# Antibody variants against a CENP-V/GFA domain-containing protein

The target is a bacterial CENP-V/GFA domain-containing protein: MLEGTCLCGSVRWNLSSIPTSATACSCTACRRYGTLWAYGWEGEEVTLSGQTTAFVRGDSLSFNFCPACGNVSHWRGLGTNEQGKRRVAVNLRLTEPGPIENVPIRHFDGLDSWESRPDDGKCVKDMWF

The starting antibody Fv, numbered sequentially along each chain: VH: QVQLQESGPGLVKPSETLSLTCTVSGFSDLILILHWVRQAPGKGLEWLGVIDSFEGIDYNTPFTSRLTISVDTSKNQFSLKLSSVTAADTAVYYCARSVFDGDIHWGQGTLVTVSS VL: EIVLTQSPDFQSVTPKEKVTITCRASQSVIDDLHWYQQKPDQSPKLLIKHASTLLSGIPSRFSGSGSGTDFTLTINSLEAEDAATYYCQQNYGRKWTFGQGTKLEIK

Computed backbone of the complex, before any changes:
């Protein structure tokens, strides 16, 4: 349904449907990467291909980037559930903006409160530029 | 802000199962990481295991045969069961919430005594 | 398993002096190393996260430094209320480990 690729094309993700929201997280890592996240289960809503390097920070997840061009492709949860499923989030910046331009932004305070901020009516197109 | 509340019996008989619950209030994010830690009287901190809100679980190696951690994601309620307890399992048990890049928040702890 | 080794295990100190506690990790934890203060009958209190970030409400006499494998907690002018046990803790990945603790007492 929706595909993202890193700058050089070697790392790809597929998302089974257009996401209902795009998460902008204010934590120190996500702010520096400038990412917009859409969530899914690896091997279900999300499929991943290509070689990445993982940057683990803390006890929850790894950020995965293309070693050739540096693009952050996704994060992967460090654990799996009882069914062996792993939570992942894909970087929506790696897809063309047209299909997702009207997807609402979920502003998430990843620095202090760890809660979503009130909806401000902004969409992906408002954060593209 | 985030509140962590441990609950359970303060006294457990040897060979029985120690059961604790940790309730975490007011969380809307997809990732909630909860750790269990204990501290025996006069001893250091000992990590027991971790579970996330997607039910991913890891245990500290010595406890893999006796420890079960679980979550009810609809209630943000986390449970710990430690089977076949002995006096060596007497400790203050903490739940602790970690989030990516944010603070690590600890509960107040609950003393569990293993005695006849 | 990432082992954290603190030094010293115990130190008796005079008020107003500078105190240094070290924590060495058996492998790099980058900056996923945190410092706690624990007083008797209390839960651990987070002082410093990510090696050097002082939490709100913690006195500025506390500071942390280091990255990779070697980390230091410093108390620049010890107060009597700083008598406590101090722990380092790593969360590089899902499996936490703690240092064995450093007990500070006032002379």
């Amino acid at each position: 349904m929706l595909e993202g690729t890193c700058l050089c094309g070697s790392v790809r993700w597929n998302l089974s449907s257009i996401p209902t929201s795009a998460t902008a997280c204010s934590c120190t890592a996500c702010r520096r990467y400038g990412t917009l996240w859409a969530y899914g289960w690896e091997g279900e809503e999300v499929t991943l291909s290509g070689q990445t390097t993982a940057f683990v920070r803390g006890d929850s997840l790894s950020f995965n980037f293309c070693p050739a061009c540096g693009n952050v492709s996704h994060w992967r949860g460090l654990g799996t559930n009882e069914q062996g499923k792993r939570r992942v989030a894909v970087n929506l910046r790696l897809t063309e903006p047209g299909p997702i331009e009207n997807v609402p932004i979920r502003h998430f305070d990843g620095l202090d409160s760890w809660e979503s901020r009130p909806d401000d009516g902004k969409c992906v197109k408002d954060m593209w530029f | 802000q985030v509140q962590l509340q441990e609950s359970g019996p303060g006294l457990v008989k040897p060979s029985e199962t120690l059961s604790l619950t940790c309730t975490v209030s007011g969380f809307s994010d997809l990732i909630l990481i909860l750790h269990w830690v204990r501290q025996a009287p006069g001893k250091g901190l000992e990590w027991l295991g971790v579970i996330d809100s997607f039910e991913g679980i890891d245990y500290n190696t010595p406890f893999t045969s006796r420890l079960t951690i679980s979550v009810d994601t609809s209630k943000n309620q986390f449970s710990l069961k430690l089977s076949s307890v002995t006096a060596a399992d007497t400790a203050v048990y903490y739940c602790a919430r970690s989030v990516f890049d944010g603070d690590i928040h600890w509960g107040q702890g609950t003393l569990v005594t293993v005695s006849s | 398993e990432i082992v954290l080794t603190q030094s010293p295990d115990f130190q008796s100190v005079t008020p107003k002096e500078k105190v240094t506690i070290t924590c060495r990790a058996s492998q790099s934890v980058i900056d996923d190393l945190h410092w706690y203060q624990q007083k008797p009958d209390q839960s651990p209190k987070l002082l410093i996260k990510h090696a050097s970030t002082l939490l709100s409400g913690i006195p500025s006499r506390f500071s942390g430094s280091g990255s990779g494998t070697d980390f230091t907690l410093t108390i620049n002018s010890l107060e009597a209320e700083d008598a406590a046990t101090y722990y380092c803790q790593q969360n590089y990945g899902r499996k936490w480990t703690f240092g064995q603790g450093t007990k500070l007492e006032i002379k």

All structures and binding effects here are predicted by computation, and none has been measured.

## The heavy-chain loops and their light-chain neighbours

The first variant combines heavy Phe27 to Gly with heavy Ser98 to Asp. The starting parent has no reliable pose, so neither residue has assignable contacts. Predicted binding goes down. The variant cannot be placed confidently either, which leaves the loss unexplained.

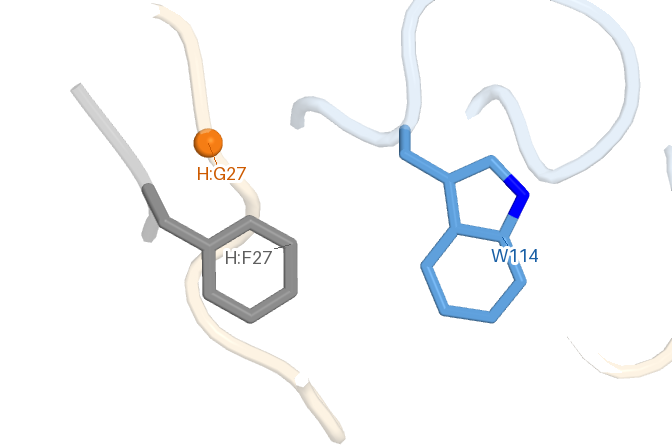
Heavy Phe27 to Gly with target Trp114, showing the old side chain in gray, the new in orange and the target in blue. The close-ups each come from a single predicted structure, whose polar contacts are dashed; the text goes by what most predictions agree on, which may be fewer bonds.

Next come heavy Glu55 to Asp, Gly56 to Ala and Phe100 to Leu, on the same unplaced parent. With these mutations the antibody is predicted to bind far better, and it becomes the parent. Heavy Ala56 rests against target Gly79 and Thr80, while heavy Asp55 and Leu100 only graze the target. Alanine may steady CDR-H2 while adding contact, but the three mutations share the credit.

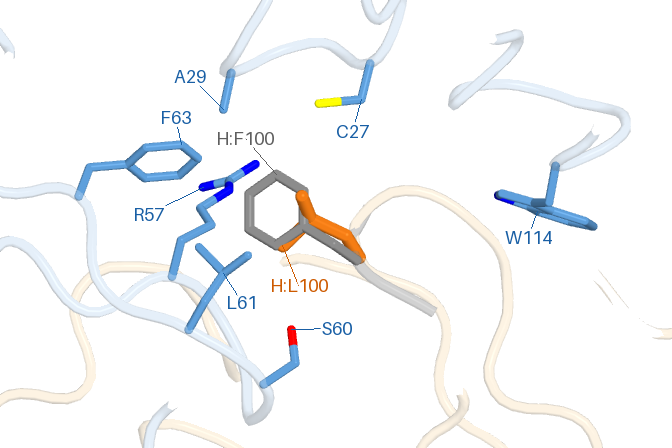
Heavy Phe100 to Leu, with target Cys27, Arg57, Ser60 and Leu61.

The next variant takes heavy Phe27 to His, heavy Leu100 to Trp and light Asp31 to Ile. Of these, only light Asp31 has a firm contact, a salt bridge to target Arg57. The way I see it, the set is a large predicted loss. The tryptophan packs broadly and heavy Asp101 picks up target Arg57, but the isoleucine holds nothing. I suspect the original salt bridge is hard to replace.

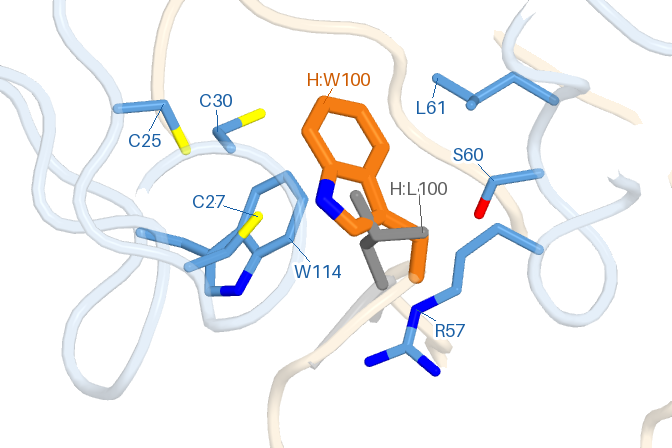
Heavy Leu100 to Trp, with target Cys27, Arg57, Leu61 and Trp114.

Heavy Phe54 to Leu and Ala56 to Thr alter CDR-H2, where the phenylalanine lies against target Trp41 and Arg87, and the alanine against target Gly79 and Thr80. The prediction places this pair far below the parent. The pose shifts, the leucine moves to target Thr80 and Gly84, and the threonine has no lasting contact. Either losing the ring or crowding the alanine's site could be responsible.

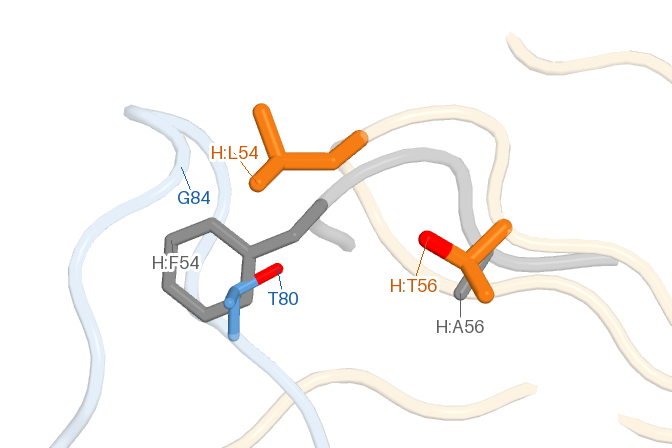
Heavy Phe54 to Leu and Ala56 to Thr, with the old binder overlaid on the new pose beside target Thr80 and Gly84.

Heavy Asp29 to Ser replaces the CDR-H1 residue that forms a salt bridge with target Arg106. I'd call it a loser for predicted binding. Serine meets target Phe108 and Trp114 and hydrogen-bonds to the latter's backbone, but this apparently does not repay the lost charge pair.

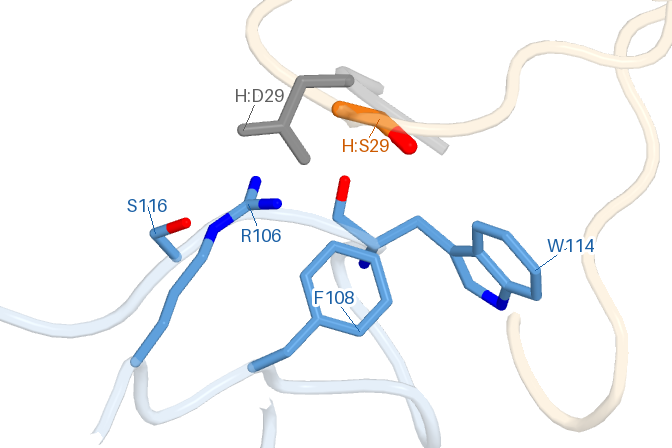
Heavy Asp29 to Ser, with target Arg106, Phe108 and Trp114.

Heavy Asp101 to Pro changes a CDR-H3 residue that contacts target Cys27 and hydrogen-bonds to both the backbone and side chain of target Thr28. Modelled binding falls sharply, and no dependable pose remains. Proline's side chain cannot make those bonds, and its ring may also distort the loop.

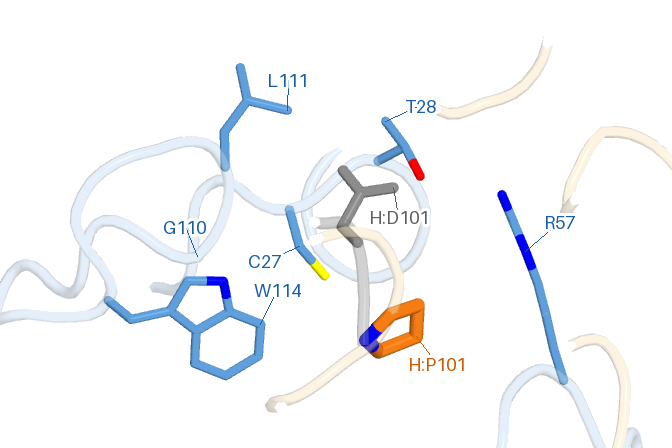
Heavy Asp101 to Pro, with target Cys27, Thr28 and Arg57.

Heavy Leu100 to Trp returns, now with light Asp31 to Trp and light His50 to Glu. The aspartate pairs with target Arg57, which the other two merely brush. If these mutations are made, the antibody is expected to bind worse. Heavy Trp100 packs as before, light Trp31 reaches target Phe55, and light Glu50 and heavy Asp101 both pair with the arginine. Those new salt bridges may only partly offset losing the original, along with the bond from light Asp32 to the backbone of target Gly58.

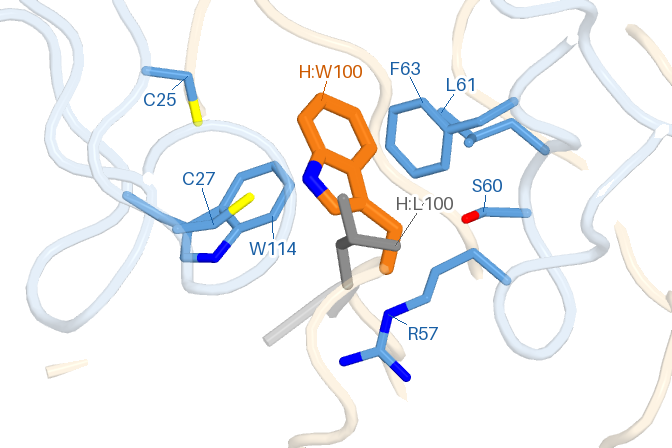
Heavy Leu100 to Trp, with target Cys27, Arg57, Leu61 and Trp114.

Heavy Ala56 to Pro revisits the contact with target Gly79 and Thr80. As I read the prediction, this is a large loss for binding. With no trustworthy pose to inspect, I can only infer that proline's constrained backbone suits this turn poorly.

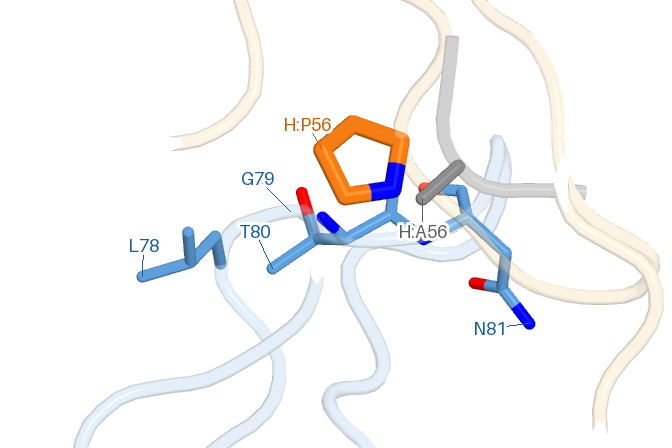
Heavy Ala56 to Pro, overlaid on the parent's pose beside target Leu78, Gly79, Thr80 and Asn81.

## CDR-L3 and the surrounding contacts

Heavy Ile57 to Thr comes with light Tyr92 to Leu. The isoleucine skims target Thr80, and the tyrosine leans on target Val56. The calculation puts this variant above the parent, so both mutations carry forward. Each position keeps its contact, while heavy Leu100 gains target Phe63 and heavy His35 loses its packing against target Asp59. These changes do not clearly explain the gain.

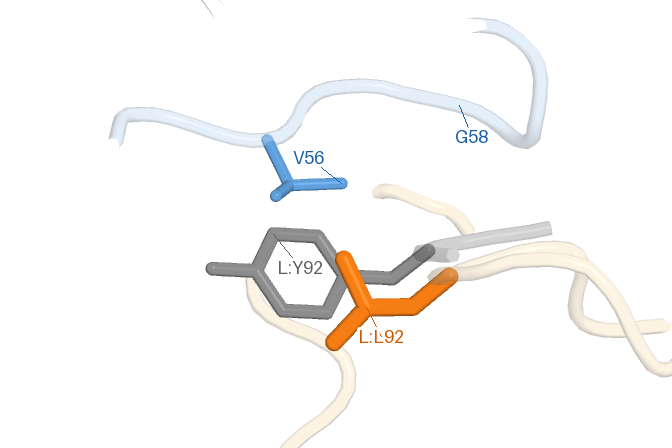
Light Tyr92 to Leu, with target Val56 and Gly58.

Now take heavy Leu30 to Val with light Gly93 to His. The leucine sits against target Tyr39 and Phe108, and the glycine shares a backbone hydrogen bond with target Gly58. I'd call the pair a predicted setback. Valine keeps both aromatic partners and adds target Trp114, whereas histidine loses the backbone bond and only grazes target Asp59. That makes the light mutation the likelier cause, though it is not tested alone.

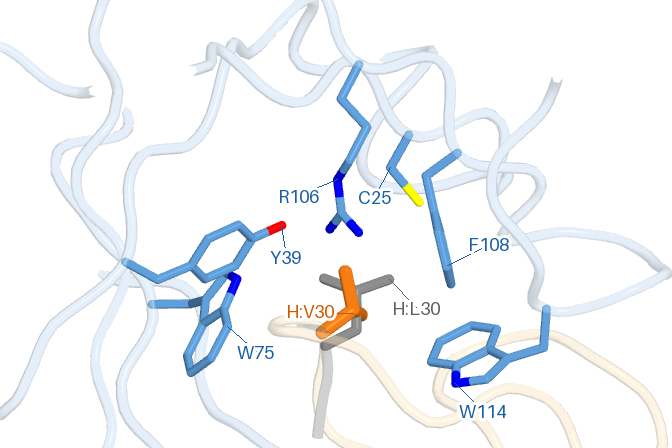
Heavy Leu30 to Val, with target Tyr39, Phe108 and Trp114.

Heavy Asp55 to Glu restores the starting residue at a site in glancing contact with target Thr80, Asn81 and Glu82. Computed binding is essentially flat, and the parent stays. Glutamate touches the same residues just as lightly, so the acid's length seems to matter little.

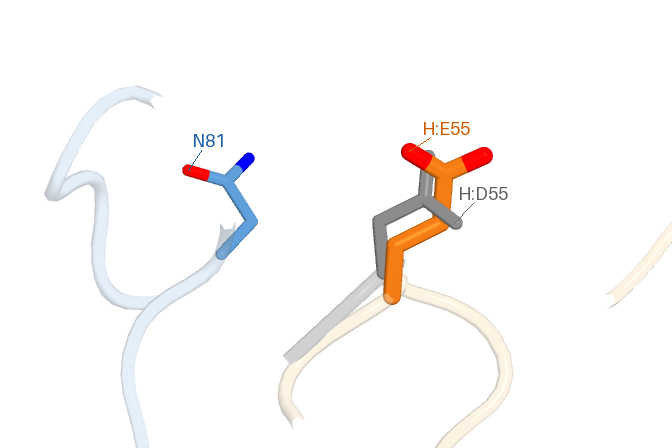
Heavy Asp55 to Glu, with target Asn81.

Light Asp31 to Arg and His50 to Ala both concern target Arg57, which pairs with the aspartate and, in this parent, packs and hydrogen-bonds with the histidine. With both mutations, the antibody is predicted to bind far worse. Neither new residue keeps a stable contact. Removing two partners of the target arginine while placing a like charge nearby probably accounts for it.

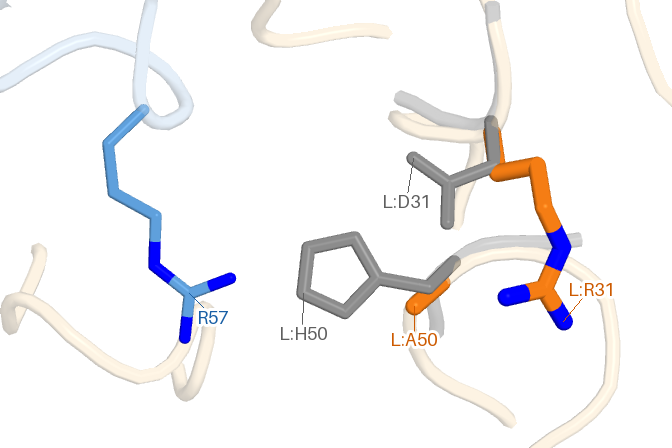
Light His50 to Ala and Asp31 to Arg, with target Arg57.

Heavy Phe54 to His is paired with light Arg94 to Ser. The former position contacts target Trp41 and Arg87, the latter target Leu78 and Gly79. To my eye, this is a large loss in modelled binding. Histidine keeps the ring's partners, but serine hardly reaches the target, and light His50 loses its hydrogen bond to target Arg57. The smaller, more polar ring and the lost light-chain contacts could both contribute.

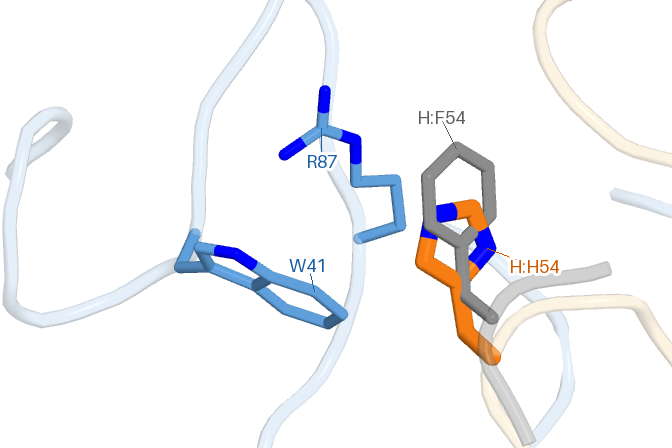
Heavy Phe54 to His, with target Trp41 and Arg87.

## Around target Asp59 and Ser60

Heavy Ile33 to Thr changes a CDR-H1 residue resting on target Ser60. The prediction places it far above the parent, which it replaces. Threonine keeps that contact and adds packing and a hydrogen bond to target Asp59. Light Asn91 also gains a bond to that aspartate, and heavy Ile31 now meets target Ser60. A small hydroxyl-bearing side chain probably suits the enclosed carboxylate better than a hydrocarbon does.

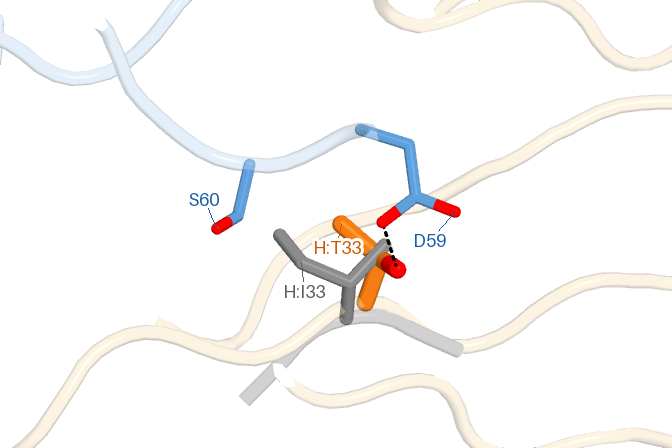
Heavy Ile33 to Thr, with target Asp59 and Ser60.

Light Asn91 to His alters a residue that holds target Asp59 through both backbone and side-chain hydrogen bonds. I'd call it neutral for predicted binding, and asparagine stays. Histidine loses the backbone bond but keeps the other and adds contact with target Gly58, apparently an even trade.

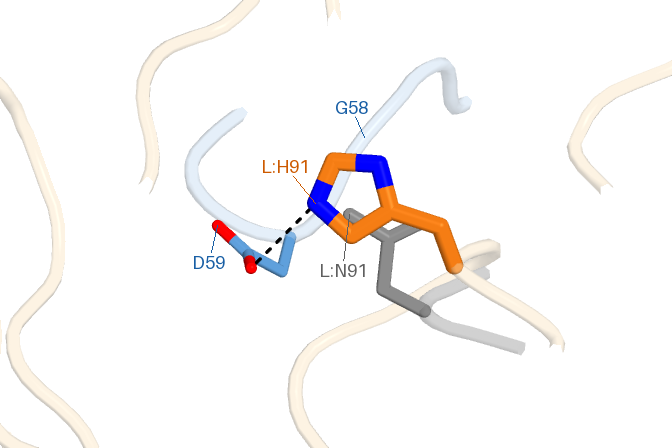
Light Asn91 to His, with target Gly58 and Asp59.

Heavy Asp29 to Phe comes with heavy Ile31 to Thr. The aspartate pairs with target Arg106, and the isoleucine contacts target Ser60 and Trp75. Predicted binding drops steeply against the parent. Phenylalanine finds no steady partner, and threonine meets target Leu61 instead. The lost salt bridge fits the earlier serine result, and the altered packing may add to the cost.

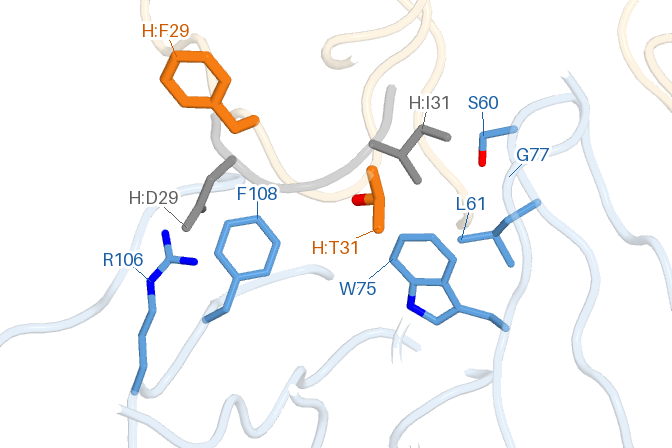
Heavy Ile31 to Thr and Asp29 to Phe, with target Ser60, Leu61, Trp75 and Arg106.

## The whole interface

The best design carries heavy Thr33, Asp55, Ala56, Thr57 and Leu100 with light Leu92, and is predicted to bind far better than the start.

Its sequence: VH: QVQLQESGPGLVKPSETLSLTCTVSGFSDLILTLHWVRQAPGKGLEWLGVIDSFDATDYNTPFTSRLTISVDTSKNQFSLKLSSVTAADTAVYYCARSVLDGDIHWGQGTLVTVSS VL: EIVLTQSPDFQSVTPKEKVTITCRASQSVIDDLHWYQQKPDQSPKLLIKHASTLLSGIPSRFSGSGSGTDFTLTINSLEAEDAATYYCQQNLGRKWTFGQGTKLEIK

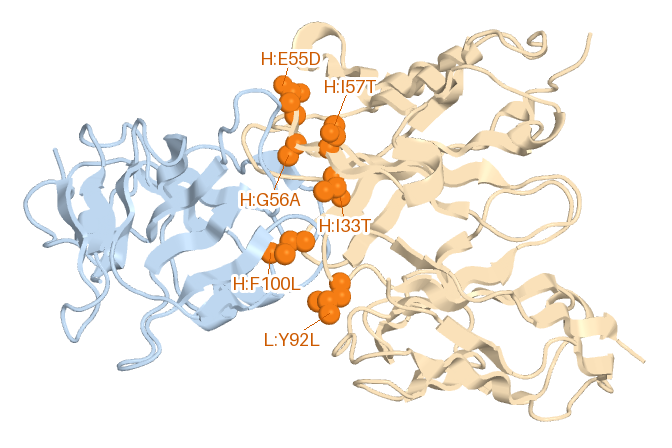
The final complex, with the target pale blue, the binder pale orange and side chains that differ from the start as orange spheres.

The predictions favor hydrogen-bond donors around target Asp59, supplied by heavy Thr33, His35 and Ser98 and light Asn91 and Trp96. The threonine has the clearest individual support. They also favor acids at heavy Asp29 for target Arg106, light Asp31 for target Arg57, and heavy Asp101 for target Thr28. Light His50 helps hold target Arg57, while light Asp32 and Gly93 bond to the backbone of target Gly58.

For packing, the preferred design keeps aromatic heavy Phe54 against target Trp41 and Arg87, small heavy Ala56 against target Gly79 and Thr80, and aliphatic side chains at heavy Leu30, Ile31 and Leu100 and light Leu92, though most of that evidence comes from combined mutations. Heavy position 55 accepts either acid, and light position 91 tolerates histidine.

The predictions disfavor proline at heavy positions 56 and 101, and removal of the acids facing target Arg57 and Arg106, even when a variant gains packing elsewhere.